Student: The target is a DUF7716 domain-containing protein from Gammaproteobacteria.

Target sequence: MSNLEFEKPYTLEQLVRLLADGVKAASDFCVYTDEYELTGIPSLTCYLAGYPEIDDDDEELYPAFVRENNLELFFYGDQLEDVVRNALTQKANASASEIIDGINWYIKSDTFIDLA

Starting antibody Fv, numbered sequentially along each chain: VH: EVQLQESGPSLVKPSQTLSLTCSVTGDSVTSHRWNWIRKFPGNKLEYMGYISPYGNTYYNPSLKSRISITRDTSKNQYYLQLNSVTTEDTATYYCARLIYGMSRDYWGQGTTLTVSS VL: DVLMTQTPLSLPVSLGDQASISCRSSQSLEYSSGSNRLEWYLQKPGQSPKLLIYKASKRASGVPDRFSGSGSGTDFTLKISRVEAEDLGVYYCFQYYFGQYTFGAGTKLELK

Folding the sequences together gives this model.
């Protein structure tokens, strides 16, 4: 089983499927994208990188890869995993599309979608 | 400095609705998840729910049919409402700002509410 | 639903003793990164609960280094290397697994 790799392009759909399958990363991560408007679509290009550091003025300093490639923070990795797992807890066979619906709901609401 | 203070009645009759207020200073009620937690006699804690920065709510499933969390941004307050109370709802109620996986939390001092005829 | 089993429920000690408190979850609390969705809280007499340990092993702001957390997955331990009078109270583990939020039943640390 391969690990989630930092600084490698994934589509959001690929990333969601890997997380749903329980694929691991080597360390705590955030998900970054090259899109200015942060809306989850299956083809969204995503990269893993570290968490931003918080300086003495409570300002975020992003990893060099993120700054050098003008990426935007899409998700904290722990929150993304929570969304994916929450969806699967509601519906064990939730599709990538249903999980991405949960991601978009979380972005706008800071709560978990009801998959009813 | 962030401070939270619970207020409300100390006694409610069975079948009535319990209503509590949390007054927040030093932060905005729209900036974080704002939580309600209660401690029963015997020291058990129960997580009750939160209201998000966007006004959406999470409720503990055991309470979902009875609980409501709301806010008033102009007063910088958020509220707990629990319907159809019984003596089993007798507890100390806390409001709190919790950011899971982070090094700092803020709690109110707690308010004890008794459900008794 | 994630169940949290905390043992012991009561832990009588003498000042200066080492104390150890266990917490077990019905599901793994581990992120894919290896971090864990587990916190420890202390409620001292007459006070509100306060965060003691986060991510299973990291001390919250202002927490003395005699407190340490360990474990991963389903089994977690809080240790106090030398109990002081100010450490008395009720200790709770807390989990936030994927949109679920549960406290353990609590462990009352009290003098013999």
């Amino acid at each position: 089983m391969s690990n989630l790799e930092f600084e490698k392009p994934y589509t959001l759909e690929q990333l969601v499927r890997l997380l749903a399958d329980g694929v691991k990363a080597a360390s705590d991560f955030c998900v970054y994208t090259d899109e200015y408007e942060l809306t989850g679509i299956p083809s969204l290009t995503c990269y893993l990188a570290g968490y931003p550091e918080i300086d003495d003025d409570d300002e975020e300093l992003y990893p060099a890869f993120v700054r050098e490639n003008n990426l935007e923070l899409f998700f904290y990795g722990d929150q993304l995993e929570d969304v994916v797992r929450n969806a699967l807890t509601q519906k064990a066979n939730a599709s990538a599309s249903e999980i991405i619906d949960g991601i978009n709901w979380y972005i706008k609401s800071d709560t978990f979608i009801d998959l009813a | 400095e962030v401070q939270l203070q619970e207020s409300g009645p100390s006694l409610v009759k069975p079948s009535q609705t319990l209503s509590l207020t949390c007054s927040v200073t030093g932060d905005s009620v729209t900036s974080h998840r704002w939580n309600w937690i209660r401690k029963f006699p015997g020291n058990k804690l129960e997580y009750m729910g939160y209201i998000s920065p966007y006004g959406n709510t999470y409720y503990n499933p055991s309470l979902k049919s009875r609980i409501s969390i709301t806010r008033d941004t102009s007063k910088n307050q958020y509220y707990l409402q629990l319907n159809s109370v019984t003596t089993e709802d007798t507890a100390t109620y806390y409001c709190a700002r919790l950011i899971y996986g982070m090094s700092r939390d803020y709690w109110g001092q707690g308010t004890t509410l008794t459900v008794s005829s | 639903d994630v169940l949290m089993t905390q043992t012991p429920l009561s832990l009588p000690v003498s000042l200066g003793d080492q104390a150890s408190i266990s917490c077990r979850s019905s599901q793994s609390l581990e992120y894919s990164s290896g971090s864990n969705r587990l916190e420890w809280y202390l409620q001292k007499p007459g006070q509100s609960p306060k965060l003691l340990i986060y991510k299973a092993s990291k001390r919250a702001s202002g927490v003395p280094d005699r407190f340490s957390g360990s474990g991963s997955g389903t089994d977690f331990t809080l240790k106090i290397s030398r109990v002081e009078a100010e450490d008395l109270g009720v200790y709770y583990c807390f989990q936030y697994y994927f949109g679920q939020y549960t406290f353990g039943a609590g462990t009352k640390l009290e003098l013999k």

Tutor: All structures and changes in binding here are computed predictions, not laboratory measurements.

Student: What does heavy-chain S52D do alongside light-chain S32A and Y101T?

Tutor: The starting design has no reliable placement on the target, so the old contacts are unknown. This mutant is predicted to be harmful. Its placement is also uncertain, leaving the result unexplained.

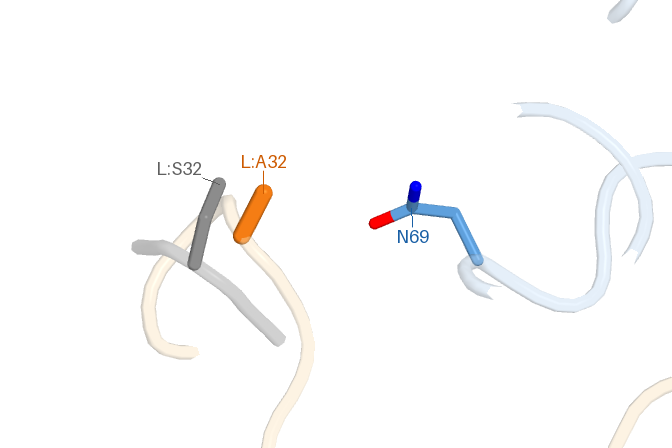
Light-chain S32A near target N69, with the old binder overlaid on the new pose; old side chains are gray, new ones orange and target residues blue. Throughout, dashed lines are the polar contacts of just the one model drawn; the text counts only contacts that most of the models share.

Student: And heavy-chain Y58N with light-chain G99L?

Tutor: Again the old contacts are unknown. The pair is expected to help greatly and becomes the running best. A definite pose emerges, with light-chain L99 against target T111 and F112, while heavy-chain N58 makes no consistent contact. Leucine plausibly supplies a hydrophobic anchor that glycine cannot, though either substitution could contribute.

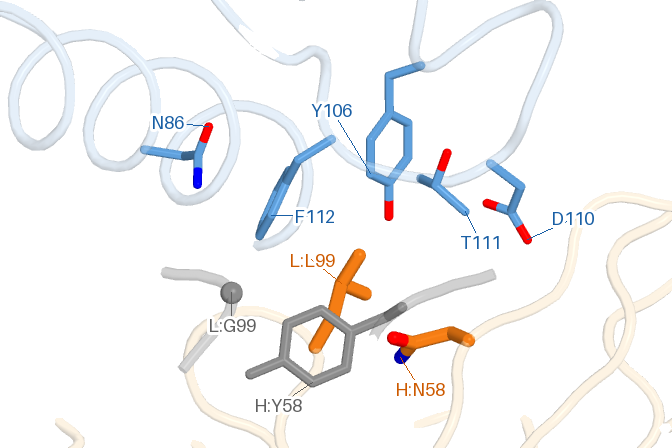
Light-chain G99L and heavy-chain Y58N, with target Y106, T111 and F112.

Student: What about light-chain F98A and L99P?

Tutor: Light-chain F98 lies against target D82, R85, N86 and F112, beside the leucine on target T111 and F112. Replacing both is predicted to be very harmful. No dependable pose remains, probably because nonpolar bulk is lost, and proline may also distort the loop.

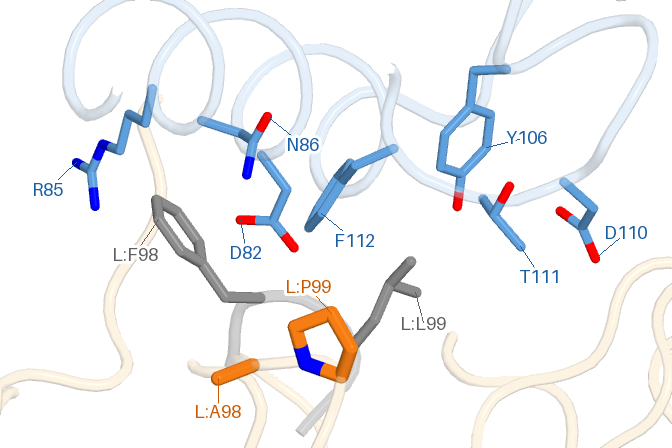
Light-chain F98A and L99P overlaid on the earlier pose, with target R85, N86, T111 and F112.

Student: How do heavy-chain Y54K and N56G fare?

Tutor: The tyrosine rests on target I107 and K108, and the asparagine hydrogen-bonds to the backbone of target S109. This mutant is expected to hurt. The lysine bonds to the backbone of target I107, but the glycine only grazes target S109 and T111. Light-chain R37 also switches its salt bridge from target E81 to D78. The new contacts may not repay those lost in this setting.

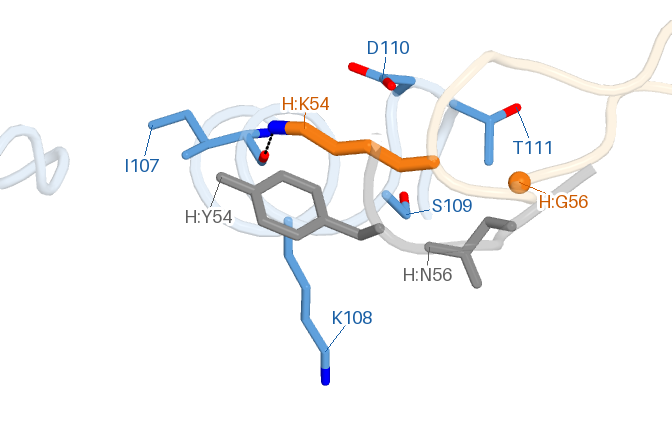
Heavy-chain Y54K and N56G, with target I107, K108 and S109.

Student: Suppose we combine heavy-chain Y106I with light-chain K55D and L99V?

Tutor: Heavy-chain Y106 touches target D58, the lysine meets target Y51 and forms a salt bridge with target D28, and the leucine covers target T111 and F112. The combination is expected to hurt badly, and the pose becomes uncertain. Aspartate facing target D28 could be repulsive, but its effect is not isolated.

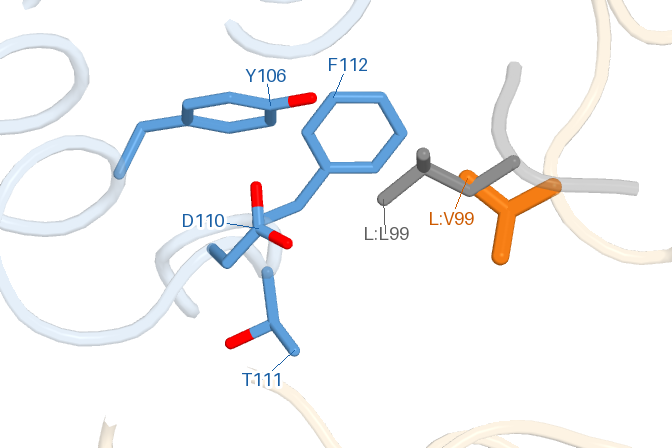
Light-chain L99V overlaid on the earlier pose, with target T111 and F112.

Student: What happens with heavy-chain Y50K and S103T plus light-chain S32G?

Tutor: Heavy-chain Y50 bonds to the backbone of target D110, and heavy-chain S103 brushes target I54. Light-chain S32 touches target K24 and hydrogen-bonds to target A25 and E81. These changes are predicted to be strongly harmful, leaving no clear pose. Losing two hydrogen-bonding hydroxyls is one possible cause.

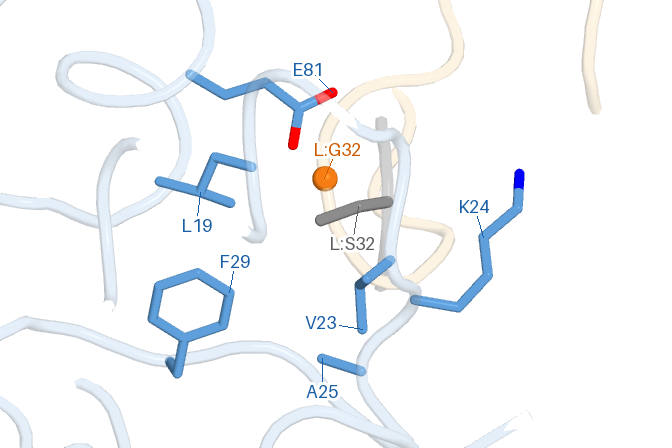
Light-chain S32G overlaid on the earlier pose, with target K24, A25 and E81.

Student: And heavy-chain Y54F with light-chain Y31F and S32Y?

Tutor: Heavy-chain Y54 sits on target I107 and K108. Light-chain Y31 bonds to target D28 and leans on target D78 and E81, while the serine holds target A25 and E81. This set is expected to hurt severely. The binder cannot be placed reliably; perhaps tyrosine crowds the serine's site while light-chain F31 forfeits a hydrogen bond.

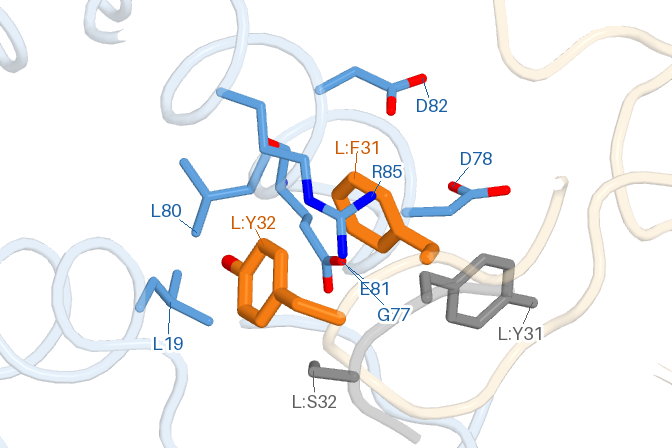
Light-chain S32Y and Y31F overlaid on the earlier pose, with target D78, E81 and D82.

Student: What if heavy-chain S52G accompanies Y54K and N56G?

Tutor: The serine touches target D110 and, like the asparagine, bonds to the backbone of target S109; the tyrosine meets target I107 and K108. The trio is predicted to be very helpful and becomes the running best. All three new residues only skim target residues 107 to 110. Since the other two substitutions hurt as a pair, S52G makes the difference in this background. Glycine may let the loop settle more comfortably, but the contacts do not explain the gain.

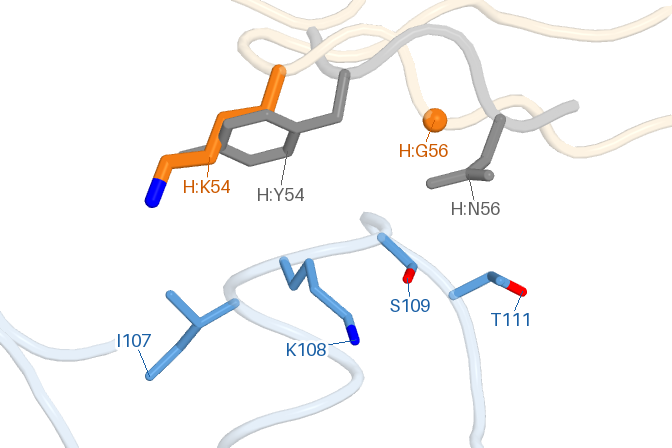
Heavy-chain Y54K and N56G, with target I107, K108, S109 and T111.

Student: How about heavy-chain G56D with light-chain R37H and L99V?

Tutor: The glycine grazes target S109, the arginine forms salt bridges with target E81 and D82, and the leucine contacts target T111 and F112. This mutant is predicted to be highly harmful. The pose shifts: aspartate meets target S109, histidine bonds to target D78, and valine keeps only target F112. Lost charge pairing and a shorter hydrophobic side chain may both matter.

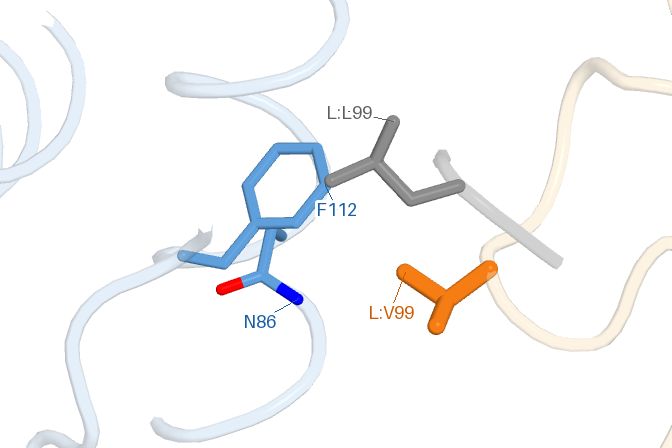
Light-chain L99V near target N86 and F112, with the old binder overlaid on the new pose.

Student: What do heavy-chain G52Y and light-chain Y31N do?

Tutor: The glycine lightly contacts target D110, and the light-chain tyrosine now lies against target D78 and bonds to it. Together the substitutions are expected to hurt considerably, with no trustworthy pose. A ring may not fit where glycine sat, though the pair does not separate the effects.

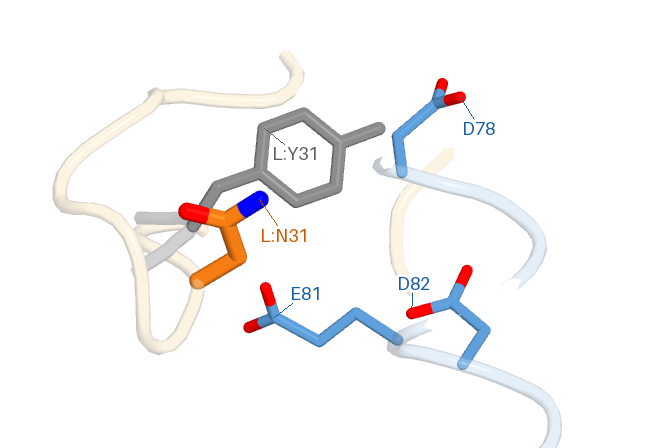
Light-chain Y31N overlaid on the earlier pose, with target D78, E81 and D82.

Student: And heavy-chain G52L and Y106H with light-chain Y31S?

Tutor: The glycine borders target D110, while heavy-chain Y106 and light-chain Y31 bond to target D58 and D78, respectively. The mutant is predicted to be very harmful, and its placement is unresolved. Bulk at heavy-chain position 52 is again a suspect, as is losing the tyrosines.

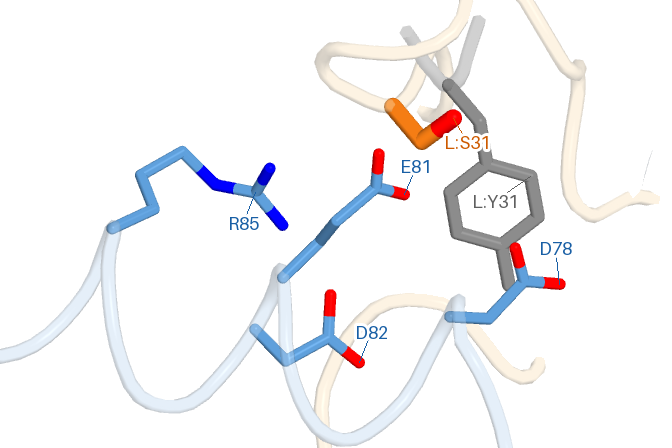
Light-chain Y31S, with target D78, E81, D82 and R85.

Student: What comes of heavy-chain H32N and R33N?

Tutor: The histidine just reaches target E60; the arginine bonds to target Y106 and pairs with target D110. The change is predicted to be harmless but no improvement, so the running best stays. Neither asparagine holds a contact, yet heavy-chain K54 and G55 gain backbone hydrogen bonds to target D110, which may compensate.

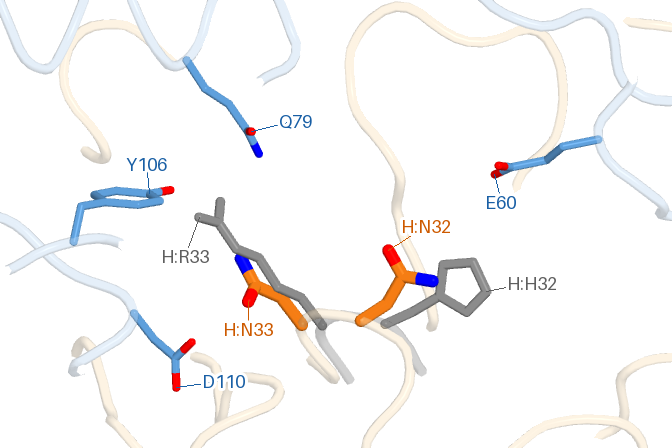
Heavy-chain R33N and H32N, with target E60, Y106 and D110.

Student: What about heavy-chain N58A with light-chain F98Y?

Tutor: The asparagine brushes target T111, and the phenylalanine nestles among target D82, R85, N86 and F112. This pair is expected to hurt greatly. Alanine makes no lasting contact, and tyrosine loses target F112 while keeping the other three. Its added hydroxyl may suit that site poorly, although N58A could share the blame.

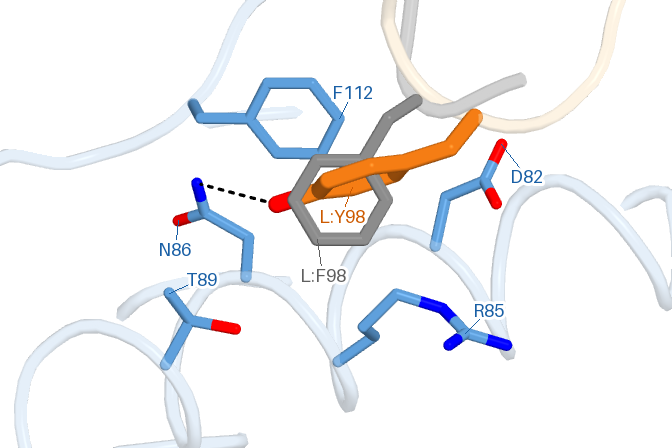
Light-chain F98Y, with target D82, R85, N86 and F112.

Student: How does heavy-chain Y100P fare with light-chain Y31N and Y97L?

Tutor: Heavy-chain Y100 skims target D78, light-chain Y31 bonds to it, and light-chain Y97 has no regular target partner. The set is predicted to be helpful and becomes the running best. Asparagine bonds to both target D28 and D78, leucine grazes target D82, and proline makes no stable contact. Light-chain F98 also gains a backbone bond to target D82, and light-chain L99 reaches target Y106. Removing three large rings may allow a closer fit, with no single substitution proven responsible.

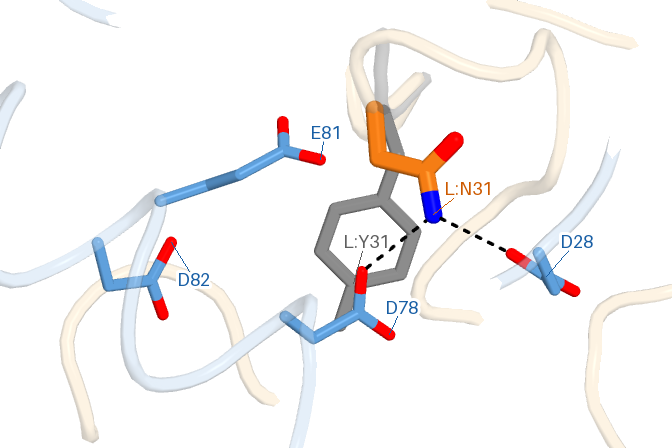
Light-chain Y31N, with target D28, D78, E81 and D82.

Student: And heavy-chain Y50N and R97Y with light-chain F98Y?

Tutor: Heavy-chain Y50 bonds to the backbone of target D110, the arginine pairs with target D58, and the phenylalanine contacts target D82, R85, N86 and F112. Changing them is expected to hurt badly. None of the replacements engages the target consistently, suggesting that several anchors go at once.

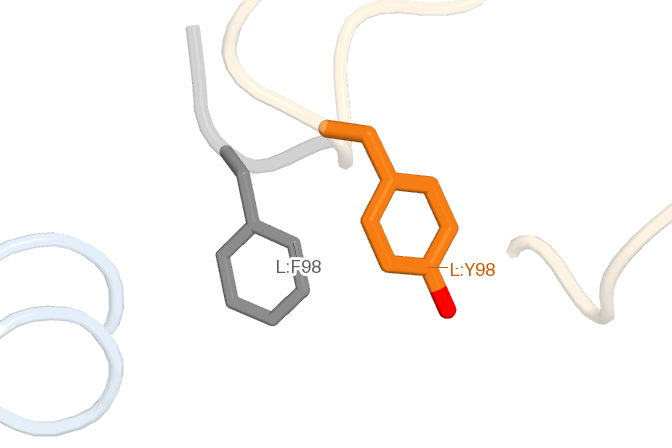
Light-chain F98Y, with the old binder overlaid on the new pose and no target residue close enough to draw.

Student: What do light-chain S35A and Y96R do?

Tutor: The serine hydrogen-bonds to target D28, and the tyrosine bonds to and rests on target D78. This mutant is predicted to be strongly harmful. Alanine hardly reaches target D28, and arginine finds no steady target partner. Positive charge apparently cannot stand in for these well-placed hydroxyls.

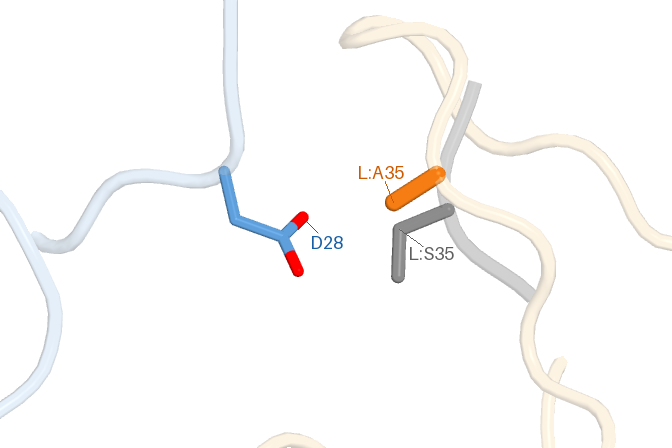
Light-chain S35A, with target D28.

Student: Which design is best overall?

Tutor: The one carrying heavy-chain S52G, Y54K, N56G, Y58N and Y100P with light-chain Y31N, Y97L and G99L. Its predicted binding is far better than the starting design's, and its interface is modelled with confidence.

Final sequence: VH: EVQLQESGPSLVKPSQTLSLTCSVTGDSVTSHRWNWIRKFPGNKLEYMGYIGPKGGTNYNPSLKSRISITRDTSKNQYYLQLNSVTTEDTATYYCARLIPGMSRDYWGQGTTLTVSS VL: DVLMTQTPLSLPVSLGDQASISCRSSQSLENSSGSNRLEWYLQKPGQSPKLLIYKASKRASGVPDRFSGSGSGTDFTLKISRVEAEDLGVYYCFQYLFLQYTFGAGTKLELK

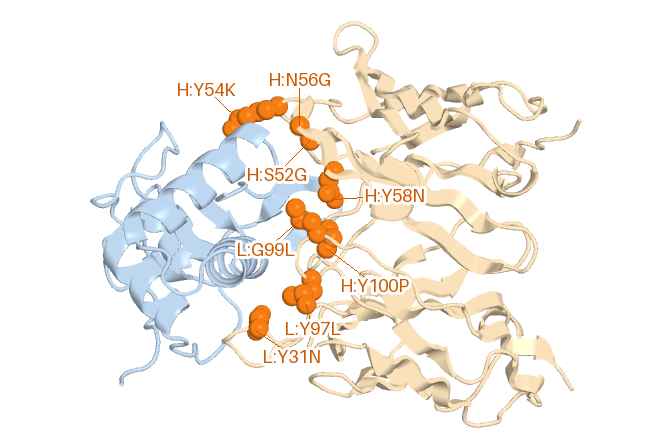
The final complex, with the target pale blue, the binder pale orange and side chains that differ from the start as orange spheres.

Student: So what does this target want from a binder?

Tutor: The predictions favor a hydrophobic pair, light-chain F98 and L99, against the patch around target N86, Y106, T111 and F112. They also favor hydrogen-bond donors at light-chain N31, S32, S33, S35 and Y96, facing target D28, D78 and E81, with positive charges at light-chain R37 and K55 for target D82 and D28.

Heavy-chain R97 and Y106 hold target D58, heavy-chain R104 pairs with target D56, and heavy-chain Y50 bonds to the backbone of target D110. Nonpolar heavy-chain I99 and M102 cover target Y76, P52 and I54. Glycine is favored at heavy-chain position 52, at least beside K54 and G56, while heavy-chain R33 appears replaceable.

Because the substitutions come in groups, the cautions are inferences: avoid bulk at heavy-chain 52 or light-chain 32, shrinking the hydrophobic pair, adding a hydroxyl to light-chain F98, and stripping the light-chain donors and positive charges that meet the target's acidic residues.